Designing a minibinder for Strongyloides insulin-like peptide type delta

The target is insulin-like peptide type delta from Strongyloides, a genus of parasitic nematodes. The sequence used may be a single domain of the protein.

Target sequence: MKNIYLLNFILILFSFQGETVIEKLCGDKLQQYMIKACAFGKENKPCMIGDVEKLKYDCCNSGCNMNKIYLYCCFTNQCLKLCYPNKNYTNNEIY

Starting design, a helical minibinder of 64 residues: SVLEELRRIAREFPLTEQDRSIIYILKRMAKEGDLEEIRSLSEEYKESKPEVYERIMRALAEEQ

Predicted starting complex, target first:
């Protein structure tokens, strides 16, 4: 009986390892998450595309996780030129 | 390895620009050893790109 409990508890823990915690993210905290997800290289500004203002609103009011933020990242050469115009980045890993 | 499989996927599949950015993020995760993050993010694509999803899952199961 105890071994069955331990096995079930371990299986439950493994199931939780894949879950991303939903968290209300606003202001500077959200900015740090967006930088972690979407900043190219060592930049301190995220490179994002789409309705980023809606993402910020939803993250702050309803909550979000890193996977939702990742969907707004853009690392194509076109995006990098717009986000970091003086850096002349070329992302050879994207193509 | 998971990283090498992601590189093959990027060469072999017709990917949108958004998909290419997601594959880049997955490669970054692979370089950092964040295998559970790769699994979690890849689940978002299970329905839309099942062949890509299955190849990533196979590579994760084989371990680097």
């Amino acid at each position: 009986m105890k071994n069955i409990y331990l096995l079930n508890f371990i299986l439950i823990l493994f199931s939780f390892q894949g879950e991303t915690v939903i968290e209300k993210l606003c202001g500077d905290k959200l900015q740090q998450y967006m930088i972690k997800a979407c900043a190219f290289g060592k930049e301190n500004k995220p490179c994002m595309i789409g309705d980023v203002e809606k993402l910020k609103y939803d993250c702050c009011n309803s909550g979000c996780n890193m996977n939702k933020i990742y969907l707004y990242c853009c690392f194509t050469n076109q995006c990098l030129k717009l986000c970091y115009p003086n850096k002349n980045y070329t992302n050879n890993e994207i193509y | 390895s998971v990283l090498e499989e992601l590189r093959r996927i990027a060469r072999e599949f017709p990917l949108t620009e958004q998909d290419r950015s997601i594959i880049y993020i997955l490669k970054r995760m692979a370089k950092e050893g964040d295998l559970e993050e790769i699994r979690s993010l890849s689940e978002e694509y299970k329905e839309s790109k099942p062949e890509v999803y299955e190849r990533i899952m196979r590579a994760l199961a084989e371990e680097q």

The site on the target combines helical residues, including Glu19, Ala37, Asn67, Tyr70 and Leu71, with loop residues, including Phe40, Cys73 to Thr76, and the tail from Asn91 to Tyr95. The binder lies against it with its second helix, flanked by the first and third. All structures and outcomes here come from computation, not measurement. Each design makes one or more replacements in the binder and is compared with the working design, the best one so far.

I22Y is predicted to diminish binding. In the second helix, the binder's Ile22 rests against target Tyr70 and Leu71, whereas Tyr22 finds no lasting contact. The binder shifts, gaining hydrogen bonds to the target backbone elsewhere but losing its packing against target Cys74, Ile94 and Tyr95. The ring is probably too large for the space isoleucine fills.

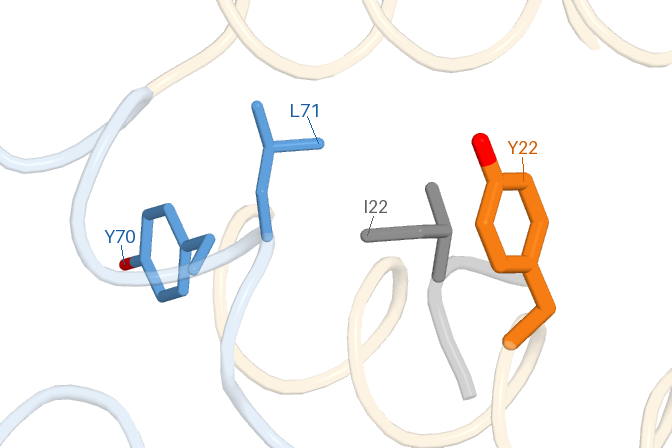
I22Y beside target Tyr70 and Leu71, with the old side chain in gray, the new one in orange and target residues in blue. In every panel, a dashed line is a polar contact in that particular model; the discussion ignores those that don't recur across predictions.

Y24K scores far below the working design. The binder's Tyr24, in the middle of the second helix, lies against target Phe40, Phe75, Asn91 and Glu93. With lysine there, the complex cannot be modelled reliably. A thin, charged chain is likely a poor substitute for a flat ring next to two phenylalanines, even with a glutamate nearby.

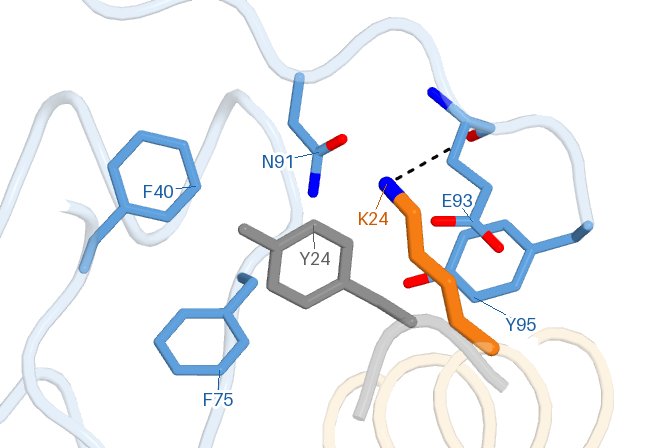
Y24K with target Phe40, Phe75, Asn91, Glu93 and Tyr95.

R28Q comes out about level in the prediction. The binder's Arg28, one turn further along, donates a hydrogen bond to the backbone of target Ala37. Gln28 gives that up and only grazes target Glu93, while binder Glu17 gains a hydrogen bond to target Thr76. The bond to Ala37 appears dispensable, at least in this exchange. The working design keeps arginine.

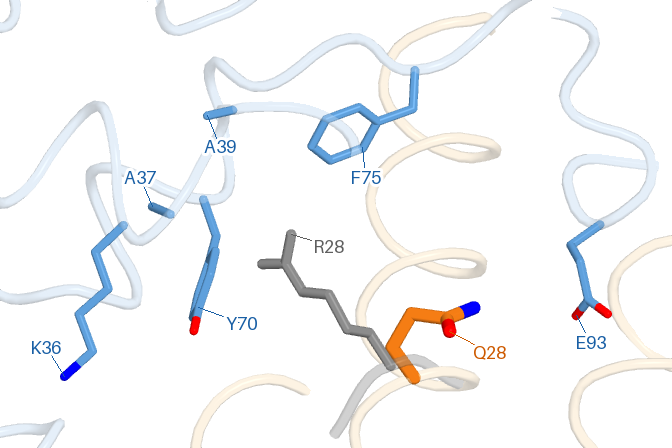
R28Q near target Ala37, Tyr70 and Glu93.

E37L is predicted to bind much more weakly. The binder's Glu37, in the third helix, only brushes target Tyr70, and Leu37 makes similarly faint contact with target Met66, Asn67 and Tyr70. The binder moves, bringing its Glu17 against target Asn77 and losing packing on target Cys74, Ile94 and Tyr95. Leucine may favor a poorer placement, though such light local contacts do not explain the size of the loss.

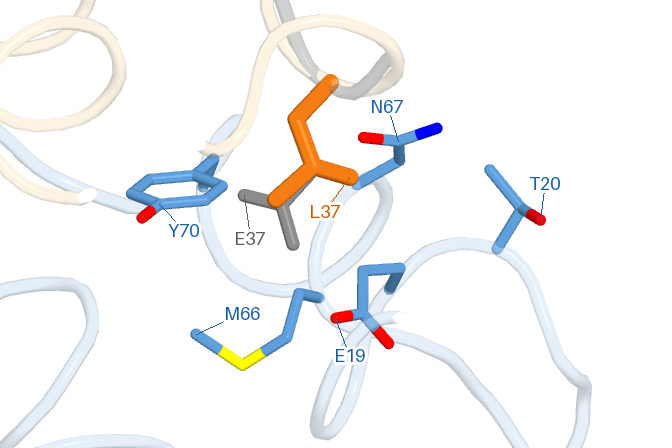
E37L near target Met66, Asn67 and Tyr70, with the old binder laid onto the new pose.

With S21Y, the modelled interface deteriorates sharply. The binder's Ser21, in the second helix, sits against target Cys74 and hydrogen-bonds to the backbone of target Phe75. Tyrosine leaves the binder without a dependable placement. Serine's short reach suggests that helix and loop come very close here, with no room for a ring.

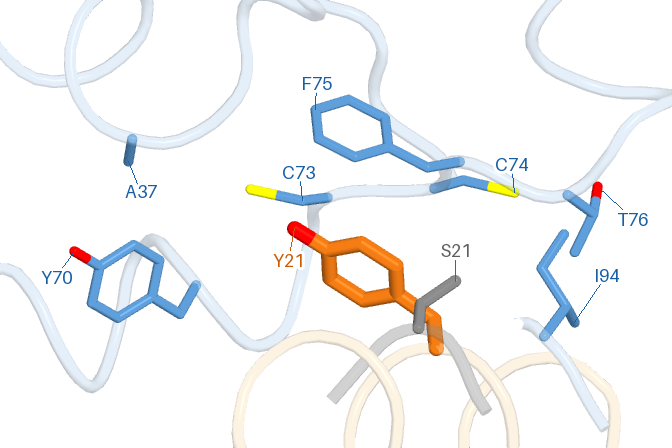
S21Y beside target Cys73, Cys74, Phe75 and Thr76.

I22Y+R28F comes out far behind in the prediction. It removes both the isoleucine that meets target Tyr70 and Leu71 and the arginine that reaches target Ala37, and no trustworthy complex emerges. The loss is larger than with I22Y alone, so Phe28 seems to add harm in this combination, perhaps by crowding the same face of the helix.

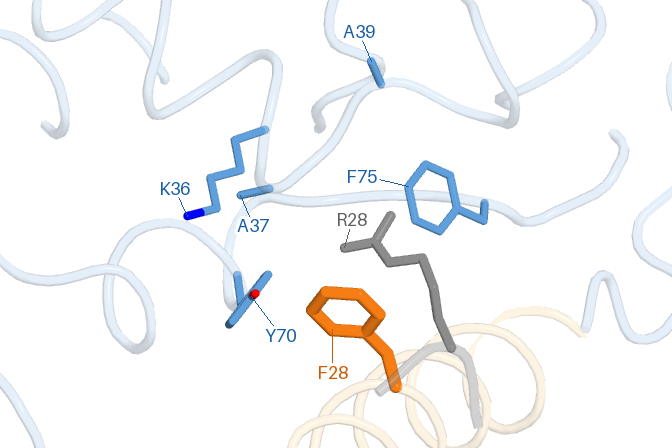
R28F near target Lys36, Ala37, Tyr70 and Phe75.

S21L also scores far below the working design, and the binder's position on the target becomes uncertain. Leucine is smaller than tyrosine but still much bulkier than serine, and its side chain cannot hydrogen-bond to the backbone of target Phe75. Together, the two replacements suggest that this spot needs a small residue, possibly a polar one.

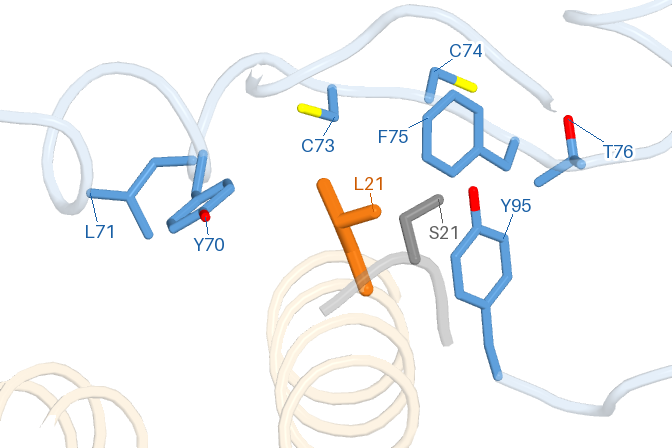
S21L beside target Cys74, Phe75 and Thr76.

I22K+I25M is predicted to diminish binding greatly. The binder's Lys22 loses the contacts isoleucine makes with target Tyr70 and Leu71. One turn away, Ile25 touches target Tyr70, Cys73 and Phe75, and Met25 keeps only Cys73 and Phe75. The binder shifts toward target Asn77 and loses packing on Cys74, Asn91 and Tyr95. Both positions let go of Tyr70, a plausible cause, but the share of each replacement is unknown.

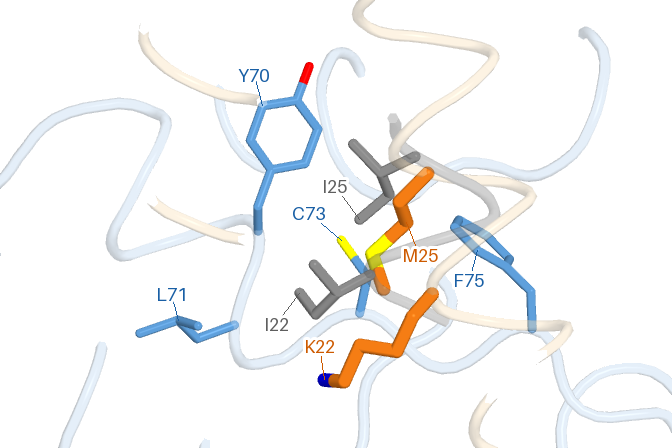
I22K+I25M with target Tyr70, Leu71, Cys73 and Phe75.

Y24R is predicted to bind far more weakly, and the model settles on no convincing arrangement. Arginine has a flat tip that can stack on rings, and it could in principle pair with target Glu93. Like lysine, however, it appears unable to replace the tyrosine ring against target Phe40 and Phe75.

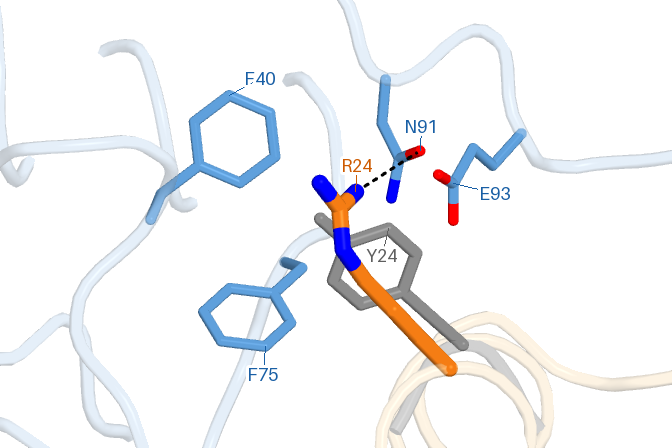
Y24R with target Phe40, Phe75, Asn91 and Glu93.

Under I25Y, the modelled interface deteriorates severely. The binder's Ile25 fits among target Tyr70, Cys73 and Phe75, while the tyrosine version has no reliable bound structure. The patch is lined with rings, but that need not mean it has room for another. A compact, branched side chain probably fits it better.

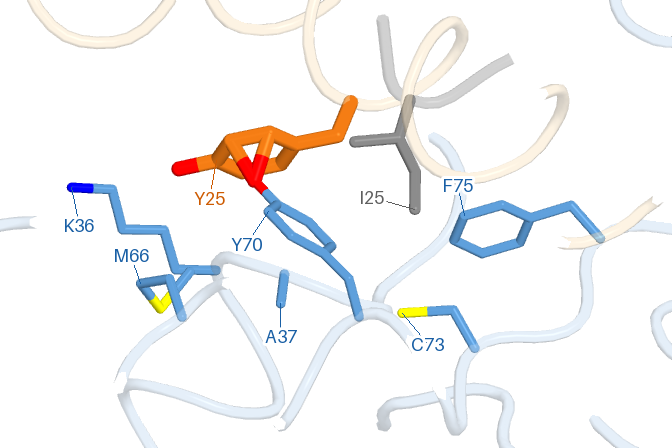
I25Y among target Tyr70, Cys73 and Phe75.

K27I+D34N is predicted to boost binding. In the second helix, the binder's Lys27 hydrogen-bonds to the backbone of target Glu93, and Ile27 packs against that residue instead. Position 34 lies in a binder loop and stays clear of the target as either aspartate or asparagine. Elsewhere, binder Glu17 gains a hydrogen bond to target Thr76, and binder Arg20 stops packing on target Ile94. Nonpolar contact with the tail may help, but an indirect effect of Asn34 cannot be excluded. Both replacements enter the working design.

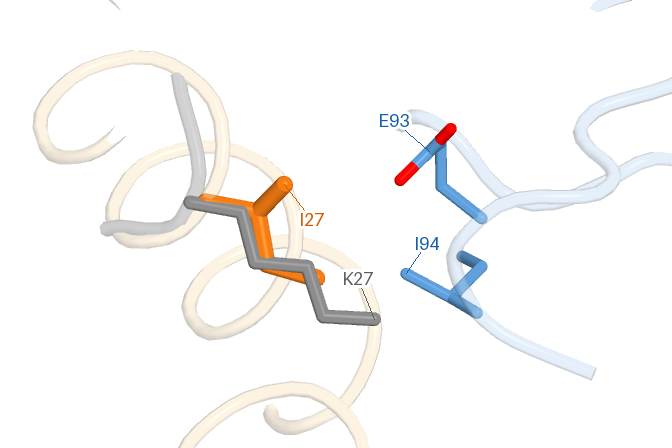
K27I beside target Glu93 and Ile94.

R20L scores above this new working design. The binder's Arg20, early in the second helix, hydrogen-bonds to the backbone of target Ile94 and leans on Tyr95. Leu20 instead nestles against target Thr76 and Ile94, touching both loop and tail. Binder Arg11 also gains a hydrogen bond to the backbone of target Tyr95, and binder Glu17 settles against target Cys74 and Cys79. A shorter, nonpolar side chain probably suits the carbon-rich surfaces of threonine and isoleucine and lets its neighbors close in. R20L is carried forward.

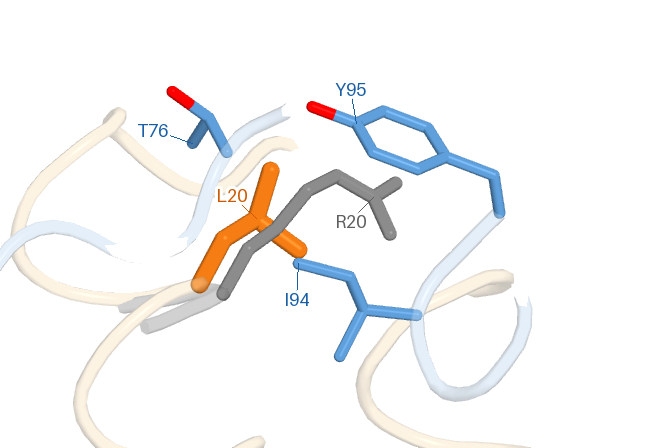
R20L with target Thr76, Ile94 and Tyr95.

R28K+S40N comes out behind in the prediction. The binder's Lys28 does not keep the bond to target Ala37 or find another partner. In the third helix, Ser40 hydrogen-bonds to target Asn67, whereas Asn40 only skims target Thr20 and Asn67. Binder Glu17 also slips off target Cys79. Since R28Q loses the Ala37 bond at no clear cost, position 40 is a suspect, but neither replacement is tested alone.

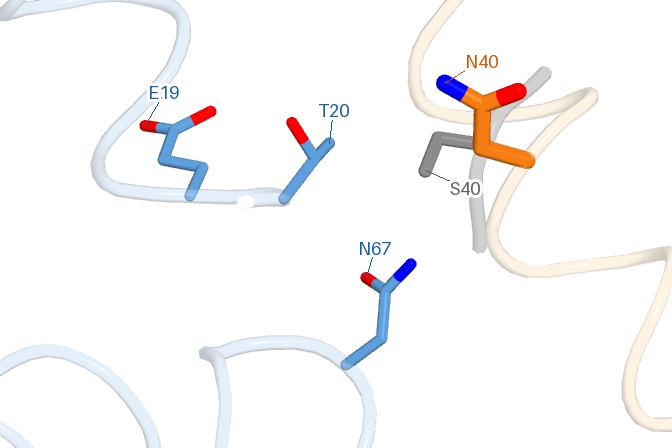
S40N near target Glu19, Thr20 and Asn67.

I27F+M29K is predicted to bind much more weakly. The binder's Phe27 still packs against target Glu93. At the end of the second helix, Lys29 keeps methionine's contact with target Tyr70 and adds a hydrogen bond to it. Yet the first helix loses its hold on the tail, with binder Ala10 leaving target Ile94 and Arg11 leaving Tyr95, and binder Glu17 parts from target Cys79. These distant losses may outweigh the new bond, although the local contacts do not show which replacement causes them.

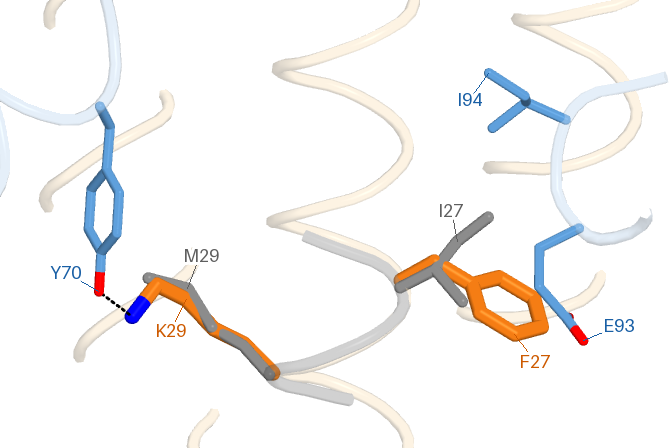
I27F+M29K with target Tyr70, Glu93 and Ile94.

Y24R, now made alongside Leu20, Ile27 and Asn34, scores far below the working design. Here the binder's Tyr24 touches target Ile94 as well as Phe40, Phe75, Asn91 and Glu93, and arginine again yields no credible complex. The gains around it evidently do not make up for losing the ring.

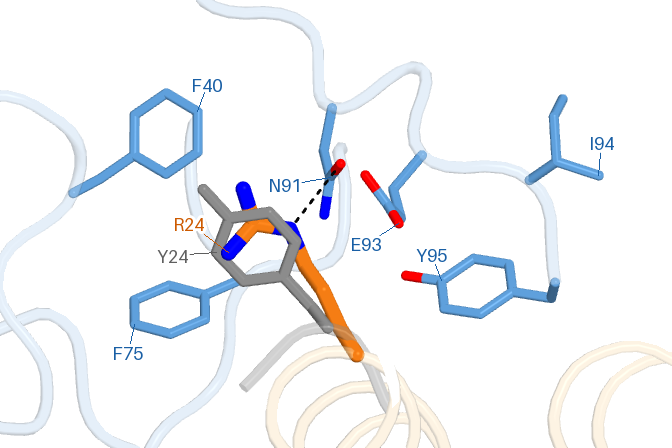
Y24R with target Phe40, Phe75, Asn91, Glu93 and Ile94.

E37Q leaves predicted binding essentially unchanged. In the working design, the binder's Glu37 now lies against target Glu19, putting two negative charges close together. Gln37 keeps the contact and removes the like-charge pairing. That repulsion seems to cost little, perhaps because water screens it. Glutamine also keeps the length and polarity that leucine lacks, which may be why it is tolerated. Glu37 stays.

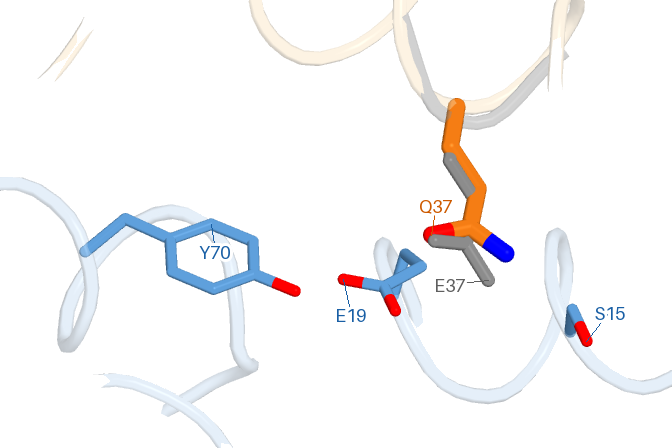
E37Q near target Ser15, Glu19 and Tyr70.

R28G is predicted to diminish binding greatly. Glycine loses the bond to target Ala37. Further away, binder Arg11 releases target Tyr95, and binder Glu17 comes off target Cys74 and Cys79. Because glutamine is tolerated here, the missing bond is unlikely to be the whole reason. Glycine removes all side-chain bulk and favors helices poorly, so it may loosen the main binding helix.

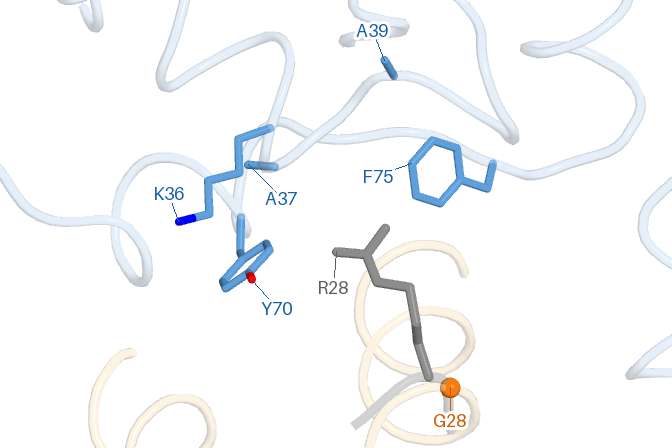
R28G near target Lys36, Ala37 and Ala39.

E17M scores about the same as the working design. At the start of the second helix, the binder's Glu17 lies against target Cys74, Thr76 and Cys79 and hydrogen-bonds to Thr76. Met17 gives up the bond, keeps the packing on Cys74 and Thr76, and trades Cys79 for target Gln78. Either long side chain seems able to cover this surface, and the replacement is not kept.

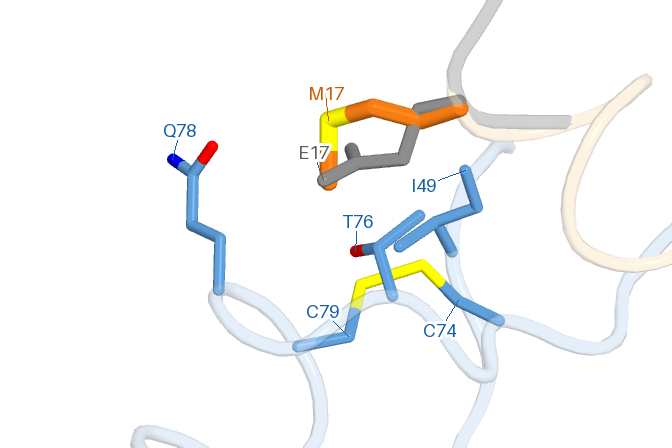
E17M with target Cys74, Thr76, Gln78 and Cys79.

The best design overall is R20L+K27I+D34N. It is predicted to bind far more tightly than the starting design, and its interface is modelled with confidence.

Final design: SVLEELRRIAREFPLTEQDLSIIYILIRMAKEGNLEEIRSLSEEYKESKPEVYERIMRALAEEQ

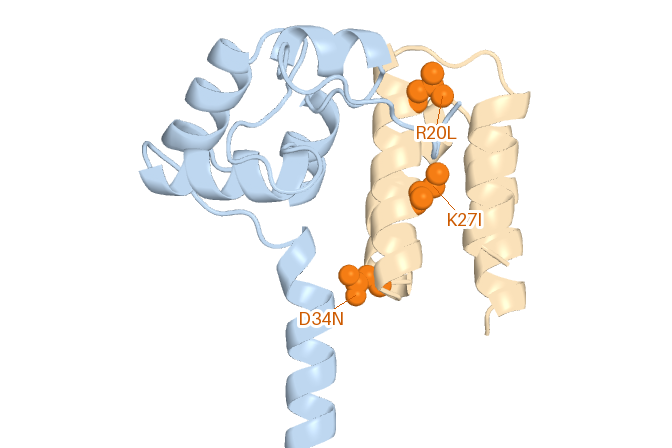
The final complex, with the target in pale blue, the binder in pale orange and the side chains that differ from the start as orange spheres.

The predictions favor a binder whose second helix fits closely against the target from Tyr70 to Thr76 while also holding its tail. On the binder, that means tyrosine at 24 against target Phe40 and Phe75, a small serine at 21 against the target loop, and compact isoleucines at 22 and 25 around target Tyr70. Toward the tail they favor leucine at 20 and, on the evidence of a paired replacement, isoleucine at 27. The final model adds support from binder Arg7 and Lys31, which form salt bridges with target Glu93, from Ala10 and Arg11 along the tail, and from Gln18, Met29, Ser40 and Leu41 along the target helix bearing Asn67, Tyr70 and Leu71.

The predictions leave some freedom at binder position 17 (glutamate or methionine), 28 (arginine or glutamine) and 37 (glutamate or glutamine). They disfavor bulk at 21, tyrosine at 22 or 25, lysine or arginine at 24, glycine at 28 and leucine at 37. They also count against gaining a local hydrogen bond at the price of the wider hold on the target's loop and tail.